# Antibody variants against a nitrite reductase small subunit

The target is the assimilatory nitrite reductase [NAD(P)H] small subunit from Planctomycetia: MTATVTRVQLCTLDDLPTGLGRAFEVGGRPIAVFLGREGQVFAVDGKCPHKSGPLADGMLIGEQVVCPLHAFRFDGTSGACDQESVCGIQAYATEVRDGTVFVTVPLS

The starting antibody Fv, with heavy (HC) and light (LC) chains each numbered sequentially: VH: EVQLVQSGAEVKKPGSSVKVSCKASGYKINYRTVHWVRQAPGQGLEWIGEIFHLFGITNYNQKFKDRATLTVDKSTSTAYMELSSLRSEDTAVYYCARMYFVKDKNGRLVIWGQGTLVTVSS VL: DIQMTQSPSSVSASVGDRVTITCKASQGINNKLAWYQQKPGKSPKLLIYAAGNLASGVPSRFSDSGSGTDFTLTISSLQPEDFATYFCQQYGGDVWTFGGGTKVEIK

Computed backbone of the complex, before any changes:
Amino acid sequence: MTATVTRVQLCTLDDLPTGLGRAFEVGGRPIAVFLGREGQVFAVDGKCPHKSGPLADGMLIGEQVVCPLHAFRFDGTSGACDQESVCGIQAYATEVRDGTVFVTVPLS
Amino acid sequence: EVQLVQSGAEVKKPGSSVKVSCKASGYKINYRTVHWVRQAPGQGLEWIGEIFHLFGITNYNQKFKDRATLTVDKSTSTAYMELSSLRSEDTAVYYCARMYFVKDKNGRLVIWGQGTLVTVSS
Amino acid sequence: DIQMTQSPSSVSASVGDRVTITCKASQGINNKLAWYQQKPGKSPKLLIYAAGNLASGVPSRFSDSGSGTDFTLTISSLQPEDFATYFCQQYGGDVWTFGGGTKVEIK
Repeated sequence: MTATVTRVQLCTLDDLPTGLGRAFEVGGRPIAVFLGREGQVFAVDGKCPHKSGPLADGMLIGEQVVCPLHAFRFDGTSGACDQESVCGIQAYATEVRDGTVFVTVPLS
Repeated sequence: EVQLVQSGAEVKKPGSSVKVSCKASGYKINYRTVHWVRQAPGQGLEWIGEIFHLFGITNYNQKFKDRATLTVDKSTSTAYMELSSLRSEDTAVYYCARMYFVKDKNGRLVIWGQGTLVTVSS
Repeated sequence: DIQMTQSPSSVSASVGDRVTITCKASQGINNKLAWYQQKPGKSPKLLIYAAGNLASGVPSRFSDSGSGTDFTLTISSLQPEDFATYFCQQYGGDVWTFGGGTKVEIK
């Protein structure tokens, strides 16, 4: 089944502490959302490839999401892991409009 | 309304310390980084550092790291910048700011305090 | 630290003139650049951020261009309220730094 993409309203910027993640579920898909130092918003898979660590319980350092279990680092824009042996994660497009945070995700 | 309101002007002697306050209203101060910037008379802007209260994380311009201390009191929604071992070249207007560079129709993510003049003179 | 070199330090101009101000970063800043306007006795006011994004309420006569290390603020037709000092700021490095400023004065 090829899913269309959808733009989903998640929260406001006021709901996002800088550097901490918040967990969402969009169409059965776990999503972790972070607010960066300069105001950028990152949305990534909610689960780390290594032992399914809950990425929303980690933190953002610079532009990297740090998994709480083994401190793997994932680029918040590309999803690439800092460890060659660990697969990257999906990163999702985000938009902030009037202080409201949106994410674009596949429906599947 | 989101605001940053700073304490009043201060006159200090060399060798002393100053602690400038910056009270935030309209948002949760512990959720946001607070930046401190100064401007000497007739000069440009100089970034002192930032504090992210929730983790207790600070990041300082190396020029200031031995003399500047940034803190936040969550219960009063107030950030503080303390500068010790004051010299005459520390005479400046000190600003607190919230600096988030996101696309926002309302333009309210970059907010500056009104500034606090600190004069250091013997 | 990333140094920001801003030029010129001052400009004398008339209402209606095109004014151009440049900032050069000592290394790449990934378009993480902001421009501010500051009037005497006032806090800086954000004009442009992320190299090309006009802040809310800022007139369209303000624009910027550039990438990498070289950035330009343009005021396409100077108005009386535009006489002020302008600063660039980079936020691409760990320490955020400002340009030295450009004072735009009435000719």

All structures and binding changes here are computed predictions, not laboratory measurements.

## HC Y to F at position 31, F to I at 55, F to M at 101

Problem: State whether these mutations are predicted to be favourable or unfavourable.

Solution: Unfavourable. In the parent, the best design so far, HC Y31 touches target P17 and hydrogen-bonds to T18. HC F55 rests on target L20 and M59, and HC F101 pairs backbones with target E38. The variant cannot be placed reliably, and no single mutation can be blamed.

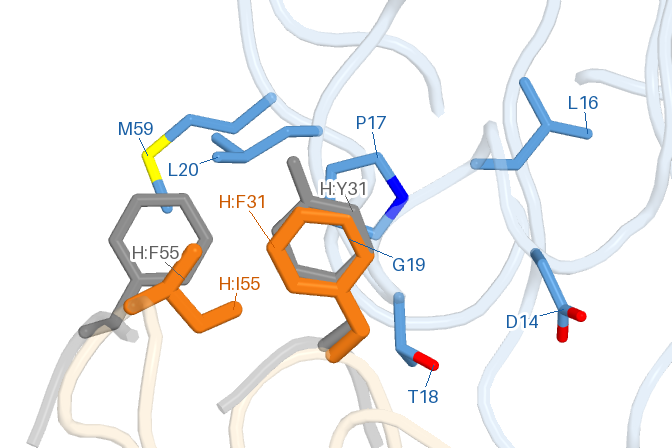
HC Y to F at 31 and F to I at 55 near target P17, T18, L20 and M59, with old side chains gray, new ones orange and target residues blue. Each close-up shows one of several predicted models, with close polar atoms joined by dashes; a bond that most other predictions lack is treated as absent in the text.

## HC F to L at position 52

Problem: With this CDR-H2 mutation, would you expect a stronger or weaker binder?

Solution: Stronger, by prediction, and it becomes the parent. Phenylalanine covers target T18 and G19, whereas leucine touches only T18. HC R32 also loses its salt bridge to target D14, so the contacts do not explain the gain.

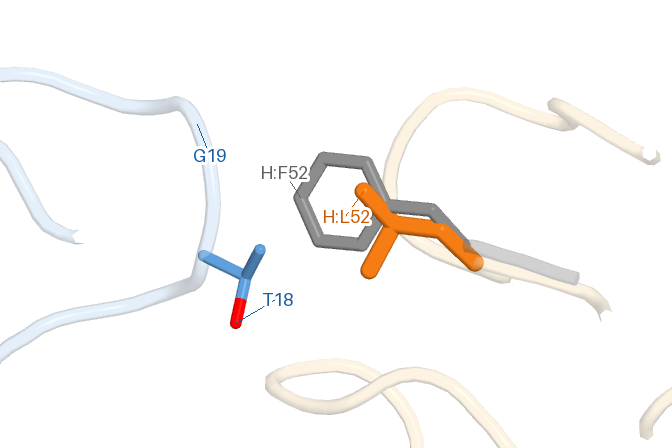
HC F to L at 52 beside target T18 and G19.

## HC E to R at position 50

Problem: Is modelled binding better or worse than the parent's after this mutation?

Solution: Far worse. HC E50, in CDR-H2, forms a salt bridge with target R37. The variant has no dependable pose, probably because two positive charges now face each other.

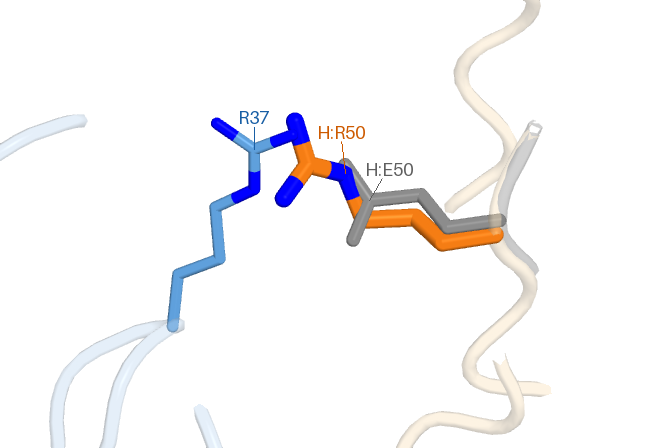
HC E to R at 50, overlaid on the parent's pose, beside target R37.

## LC W to L at position 96

Problem: Is this CDR-L3 mutation likely to strengthen binding?

Solution: No, it is predicted to weaken it greatly. Tryptophan lies against target R37, and with leucine the docking becomes uncertain. Arginine often settles against aromatic faces, which leucine cannot offer.

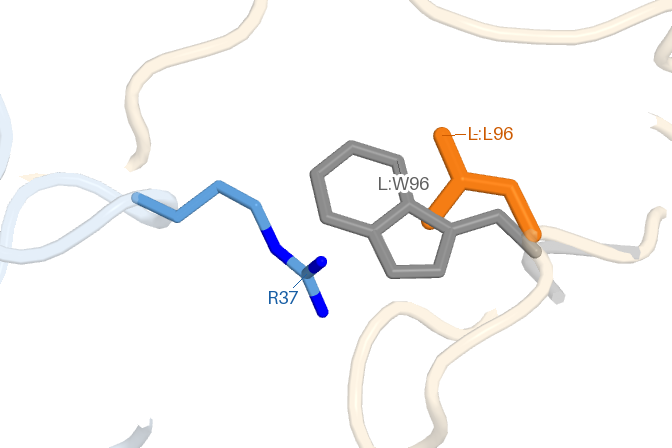
LC W to L at 96 beside target R37.

## HC R to L at position 32

Problem: State whether this CDR-H1 mutation is predicted to be favourable or unfavourable.

Solution: Strongly unfavourable. Arginine hydrogen-bonds to the backbone of target L13 and L16. Leucine's side chain cannot, which may be why no convincing complex emerges.

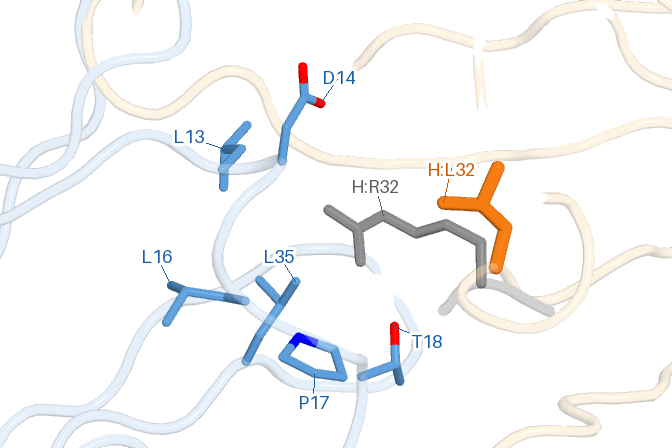
HC R to L at 32, overlaid on the parent's pose, near target L13, D14 and L16.

## HC F to L at position 55

Problem: If this CDR-H2 mutation is made, is the binder stronger or weaker?

Solution: Stronger in the model, and the mutation is carried forward. Both side chains contact target G19, L20 and M59, so an aliphatic group seems sufficient for this nonpolar patch. Elsewhere, HC Y31 reaches target L16 and HC D104 bonds to the backbone of target G99, while HC Y100 leaves target E38.

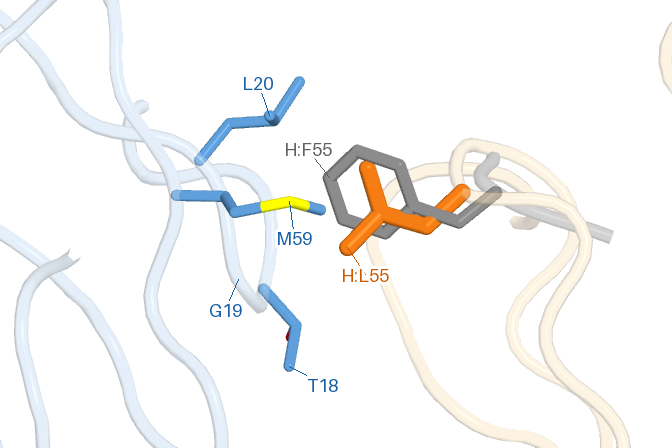
HC F to L at 55 beside target G19, L20 and M59.

## HC L to F at position 109

Problem: Does this CDR-H3 variant bind better or worse than the parent?

Solution: Far worse, by prediction. Leucine only grazes target L13, while phenylalanine presses against it. HC R32 gains a hydrogen bond to target T18, but backbone bonds disappear from HC F101 to target E38 and from LC G93 and D94 to target R37. The added bulk may shift the antibody off that loop.

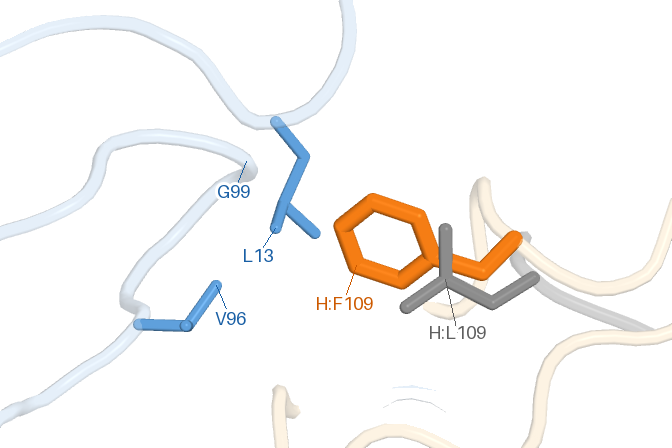
HC L to F at 109 near target L13, V96 and G99.

## HC D to N at position 104, HC K to Y at 105, LC G to E at 93

Problem: Are these mutations likely to strengthen binding?

Solution: No, predicted binding falls sharply. HC N104 pairs backbones with target D98 but drops aspartate's contacts with V96 and G99. HC Y105 reaches target L13 and G99, where lysine merely brushed D98. LC E93 loses glycine's bond to target R37.

Target E38 also loses HC F101 and LC Y91, and target E63 loses LC K32. These losses plausibly outweigh the gains, though the mutations' effects cannot be separated.

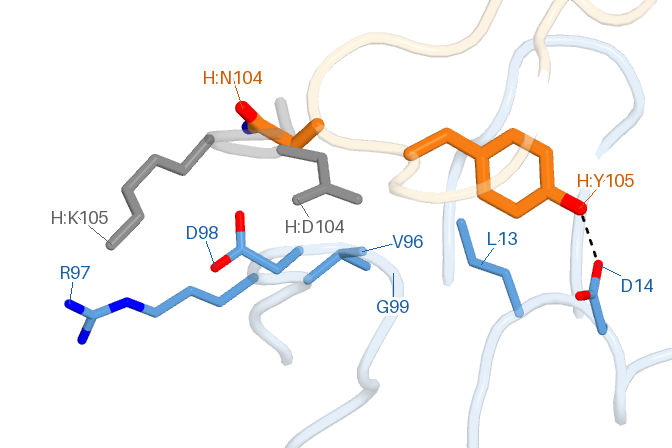
HC D to N at 104 and K to Y at 105 near target L13, V96, D98 and G99.

## HC K to E at position 105

Problem: State whether this CDR-H3 mutation is predicted to be favourable or unfavourable.

Solution: Unfavourable. Lysine lightly touches target D98, while glutamate makes no lasting contact. HC Y31 loses target L16, and HC D104 its bond to target G99. Repulsion from target D98 is a plausible cause.

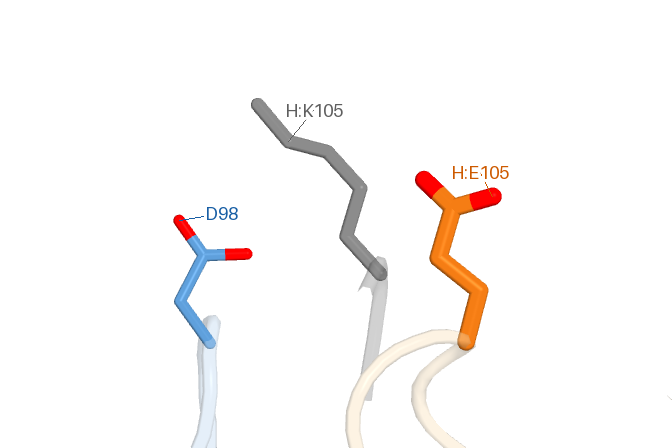
HC K to E at 105 near target D98.

## HC R to K at position 32

Problem: With lysine here, would you expect a stronger or weaker binder?

Solution: Much weaker in the model, with no reliable pose. Lysine keeps the charge, so the bonds to the backbone of target L13 and L16 probably need arginine's reach and forked guanidinium group.

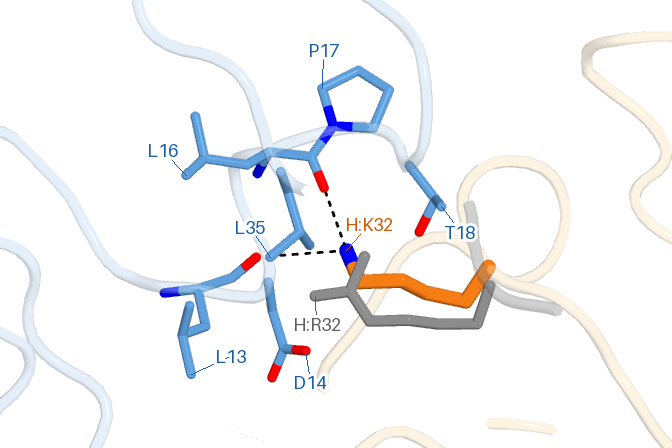
HC R to K at 32 near target L13, D14 and L16.

## HC L to G at position 52

Problem: Is modelled binding better or worse than the parent's with glycine here?

Solution: Far worse. The side chain resting on target T18 is gone, and the docking is unresolved. Glycine may both leave a gap and loosen CDR-H2.

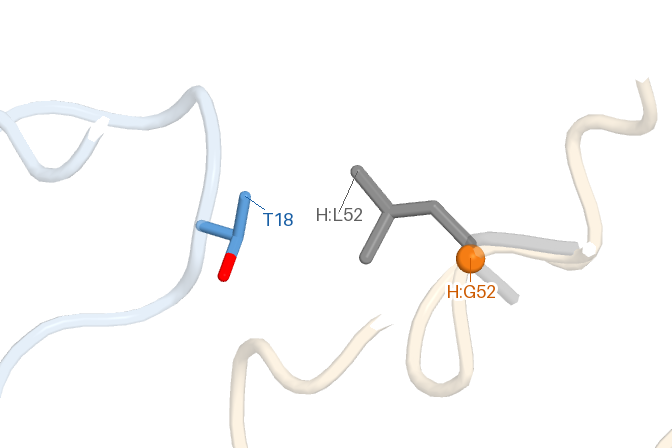
HC L to G at 52, overlaid on the parent's pose, beside target T18.

## HC D to Y at position 104

Problem: Is this CDR-H3 mutation likely to strengthen binding?

Solution: No, a large weakening is predicted. Despite sitting near the like charge of target D98, aspartate contacts target V96 and bonds to the backbone of D98 and G99. Tyrosine yields no trustworthy complex, perhaps because its ring is too bulky here.

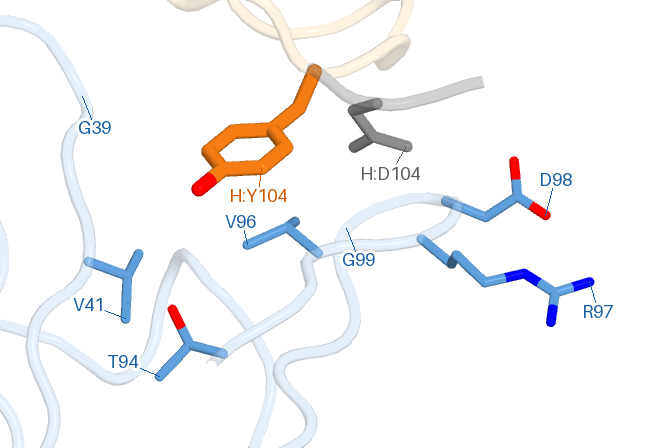
HC D to Y at 104 near target V96, D98 and G99.

## HC L to I at position 52

Problem: State whether this mutation is predicted to be favourable or unfavourable.

Solution: Strongly unfavourable. Leucine sits against target T18, but its isomer gives no settled pose. Since leucine also beats phenylalanine and glycine, shape seems to matter alongside size, and branching next to the backbone may fit poorly.

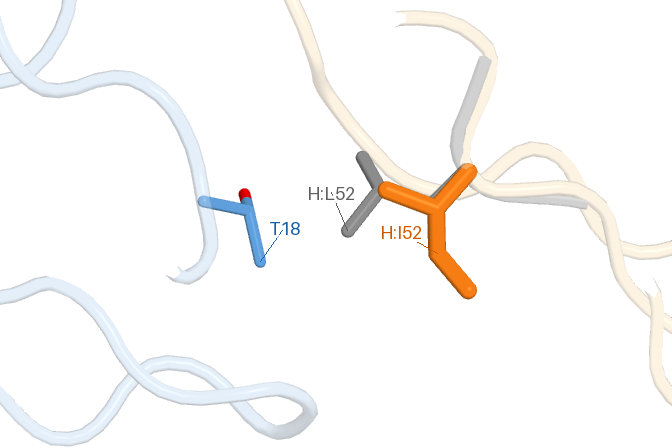
HC L to I at 52, overlaid on the parent's pose, beside target T18.

## HC L to I at position 55, HC Y to N at 100, LC D to Y at 94

Problem: If these mutations are made, is the binder stronger or weaker?

Solution: Weaker, by prediction. HC I55 keeps target G19, L20 and M59, and LC Y94 keeps the backbone bond to target R37. HC Y100 bonds to target T18 and contacts L35, R37 and G39, whereas asparagine only skims E38 and G39. HC D104 also loses its bond to target G99. Removing the HC Y100 ring is the likeliest cause, but is not tested alone.

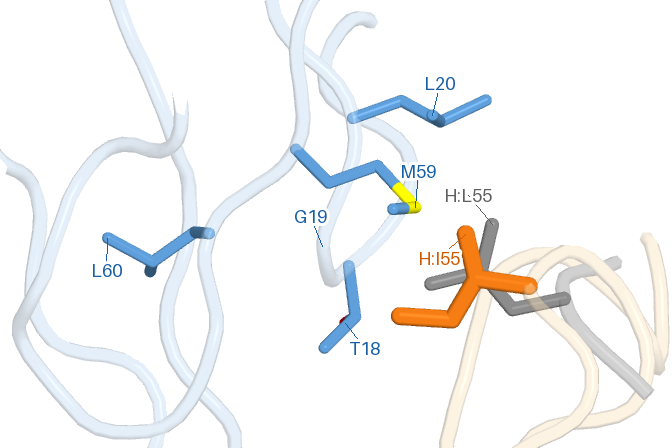
HC L to I at 55 beside target G19, L20 and M59.

## HC Y to R at position 31, HC Y to K at 100, LC K to H at 32

Problem: Does this variant bind better or worse than the parent?

Solution: Far worse in the model, which cannot place it confidently. In the parent, HC Y31 lies along target L16 to T18, HC Y100 spans target T18, L35, R37 and G39, and LC K32 forms salt bridges with target E38 and E63. Flexible cations probably replace the rings poorly, and histidine is mostly uncharged, but each mutation's share is unknown.

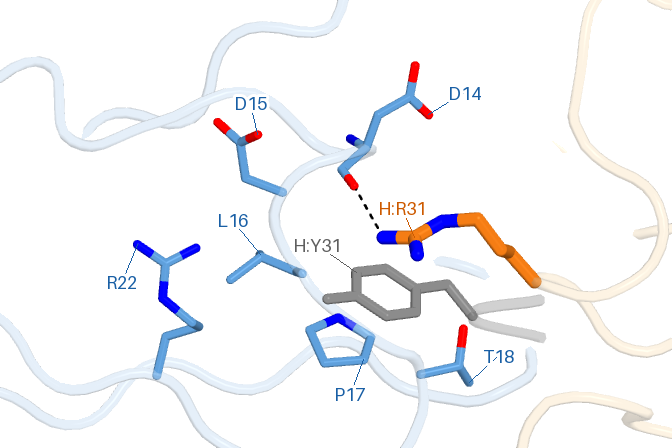
HC Y to R at 31 near target L16, P17, T18 and R22.

## HC T to Y at position 33, HC L to G at 109, LC W to F at 96

Problem: Are these mutations likely to strengthen binding?

Solution: Yes, stronger binding is predicted, and all three are kept. HC Y33, in CDR-H1, lies against target T18 and R37, where threonine hardly reached T18. HC G109 gives up a marginal contact with target L13, and LC F96 keeps a ring against target R37.

HC K103 and K105 gain backbone bonds to target D98, while HC D104 loses its bond to target G99 and LC K32 its packing against target E38. The gain belongs to the combination.

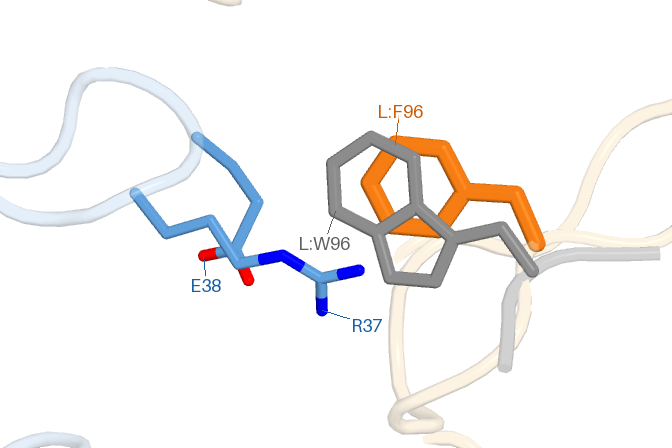
LC W to F at 96 beside target R37 and E38.

## The final design

The best design overall, predicted to bind far better than the start, is: VH: EVQLVQSGAEVKKPGSSVKVSCKASGYKINYRYVHWVRQAPGQGLEWIGEILHLLGITNYNQKFKDRATLTVDKSTSTAYMELSSLRSEDTAVYYCARMYFVKDKNGRGVIWGQGTLVTVSS VL: DIQMTQSPSSVSASVGDRVTITCKASQGINNKLAWYQQKPGKSPKLLIYAAGNLASGVPSRFSDSGSGTDFTLTISSLQPEDFATYFCQQYGGDVFTFGGGTKVEIK

It carries HC T to Y at position 33, F to L at 52 and 55, and L to G at 109, plus LC W to F at 96. Its interface is modelled with confidence.

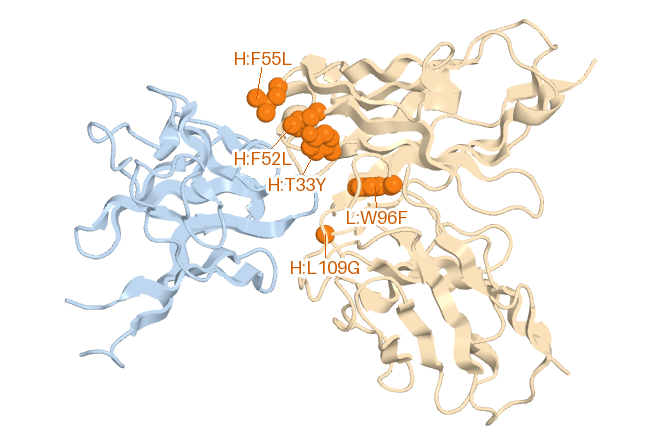
The final complex, target pale blue and binder pale orange, with side chains that differ from the start as orange spheres.

## What this target wants

Around target R37, the predictions favour an acid at HC 50, an aromatic ring at LC 96 and backbone bonds from LC 93 and 94. The best design also holds target E38 through the HC F101 backbone and LC K32.

Along target L13 to L20, they favour arginine at HC 32 and leucine at HC 52 and 55. Tyrosines at HC 31, 33 and 100 all meet target T18, though their support comes only from combined mutations. Near target D98, aspartate is preferred to tyrosine at HC 104, and lysine to glutamate at HC 105.

The predictions argue against reversing the charge at HC 50, adding bulk at HC 109, and assuming that similar residues are interchangeable, as with lysine at HC 32 or isoleucine at HC 52.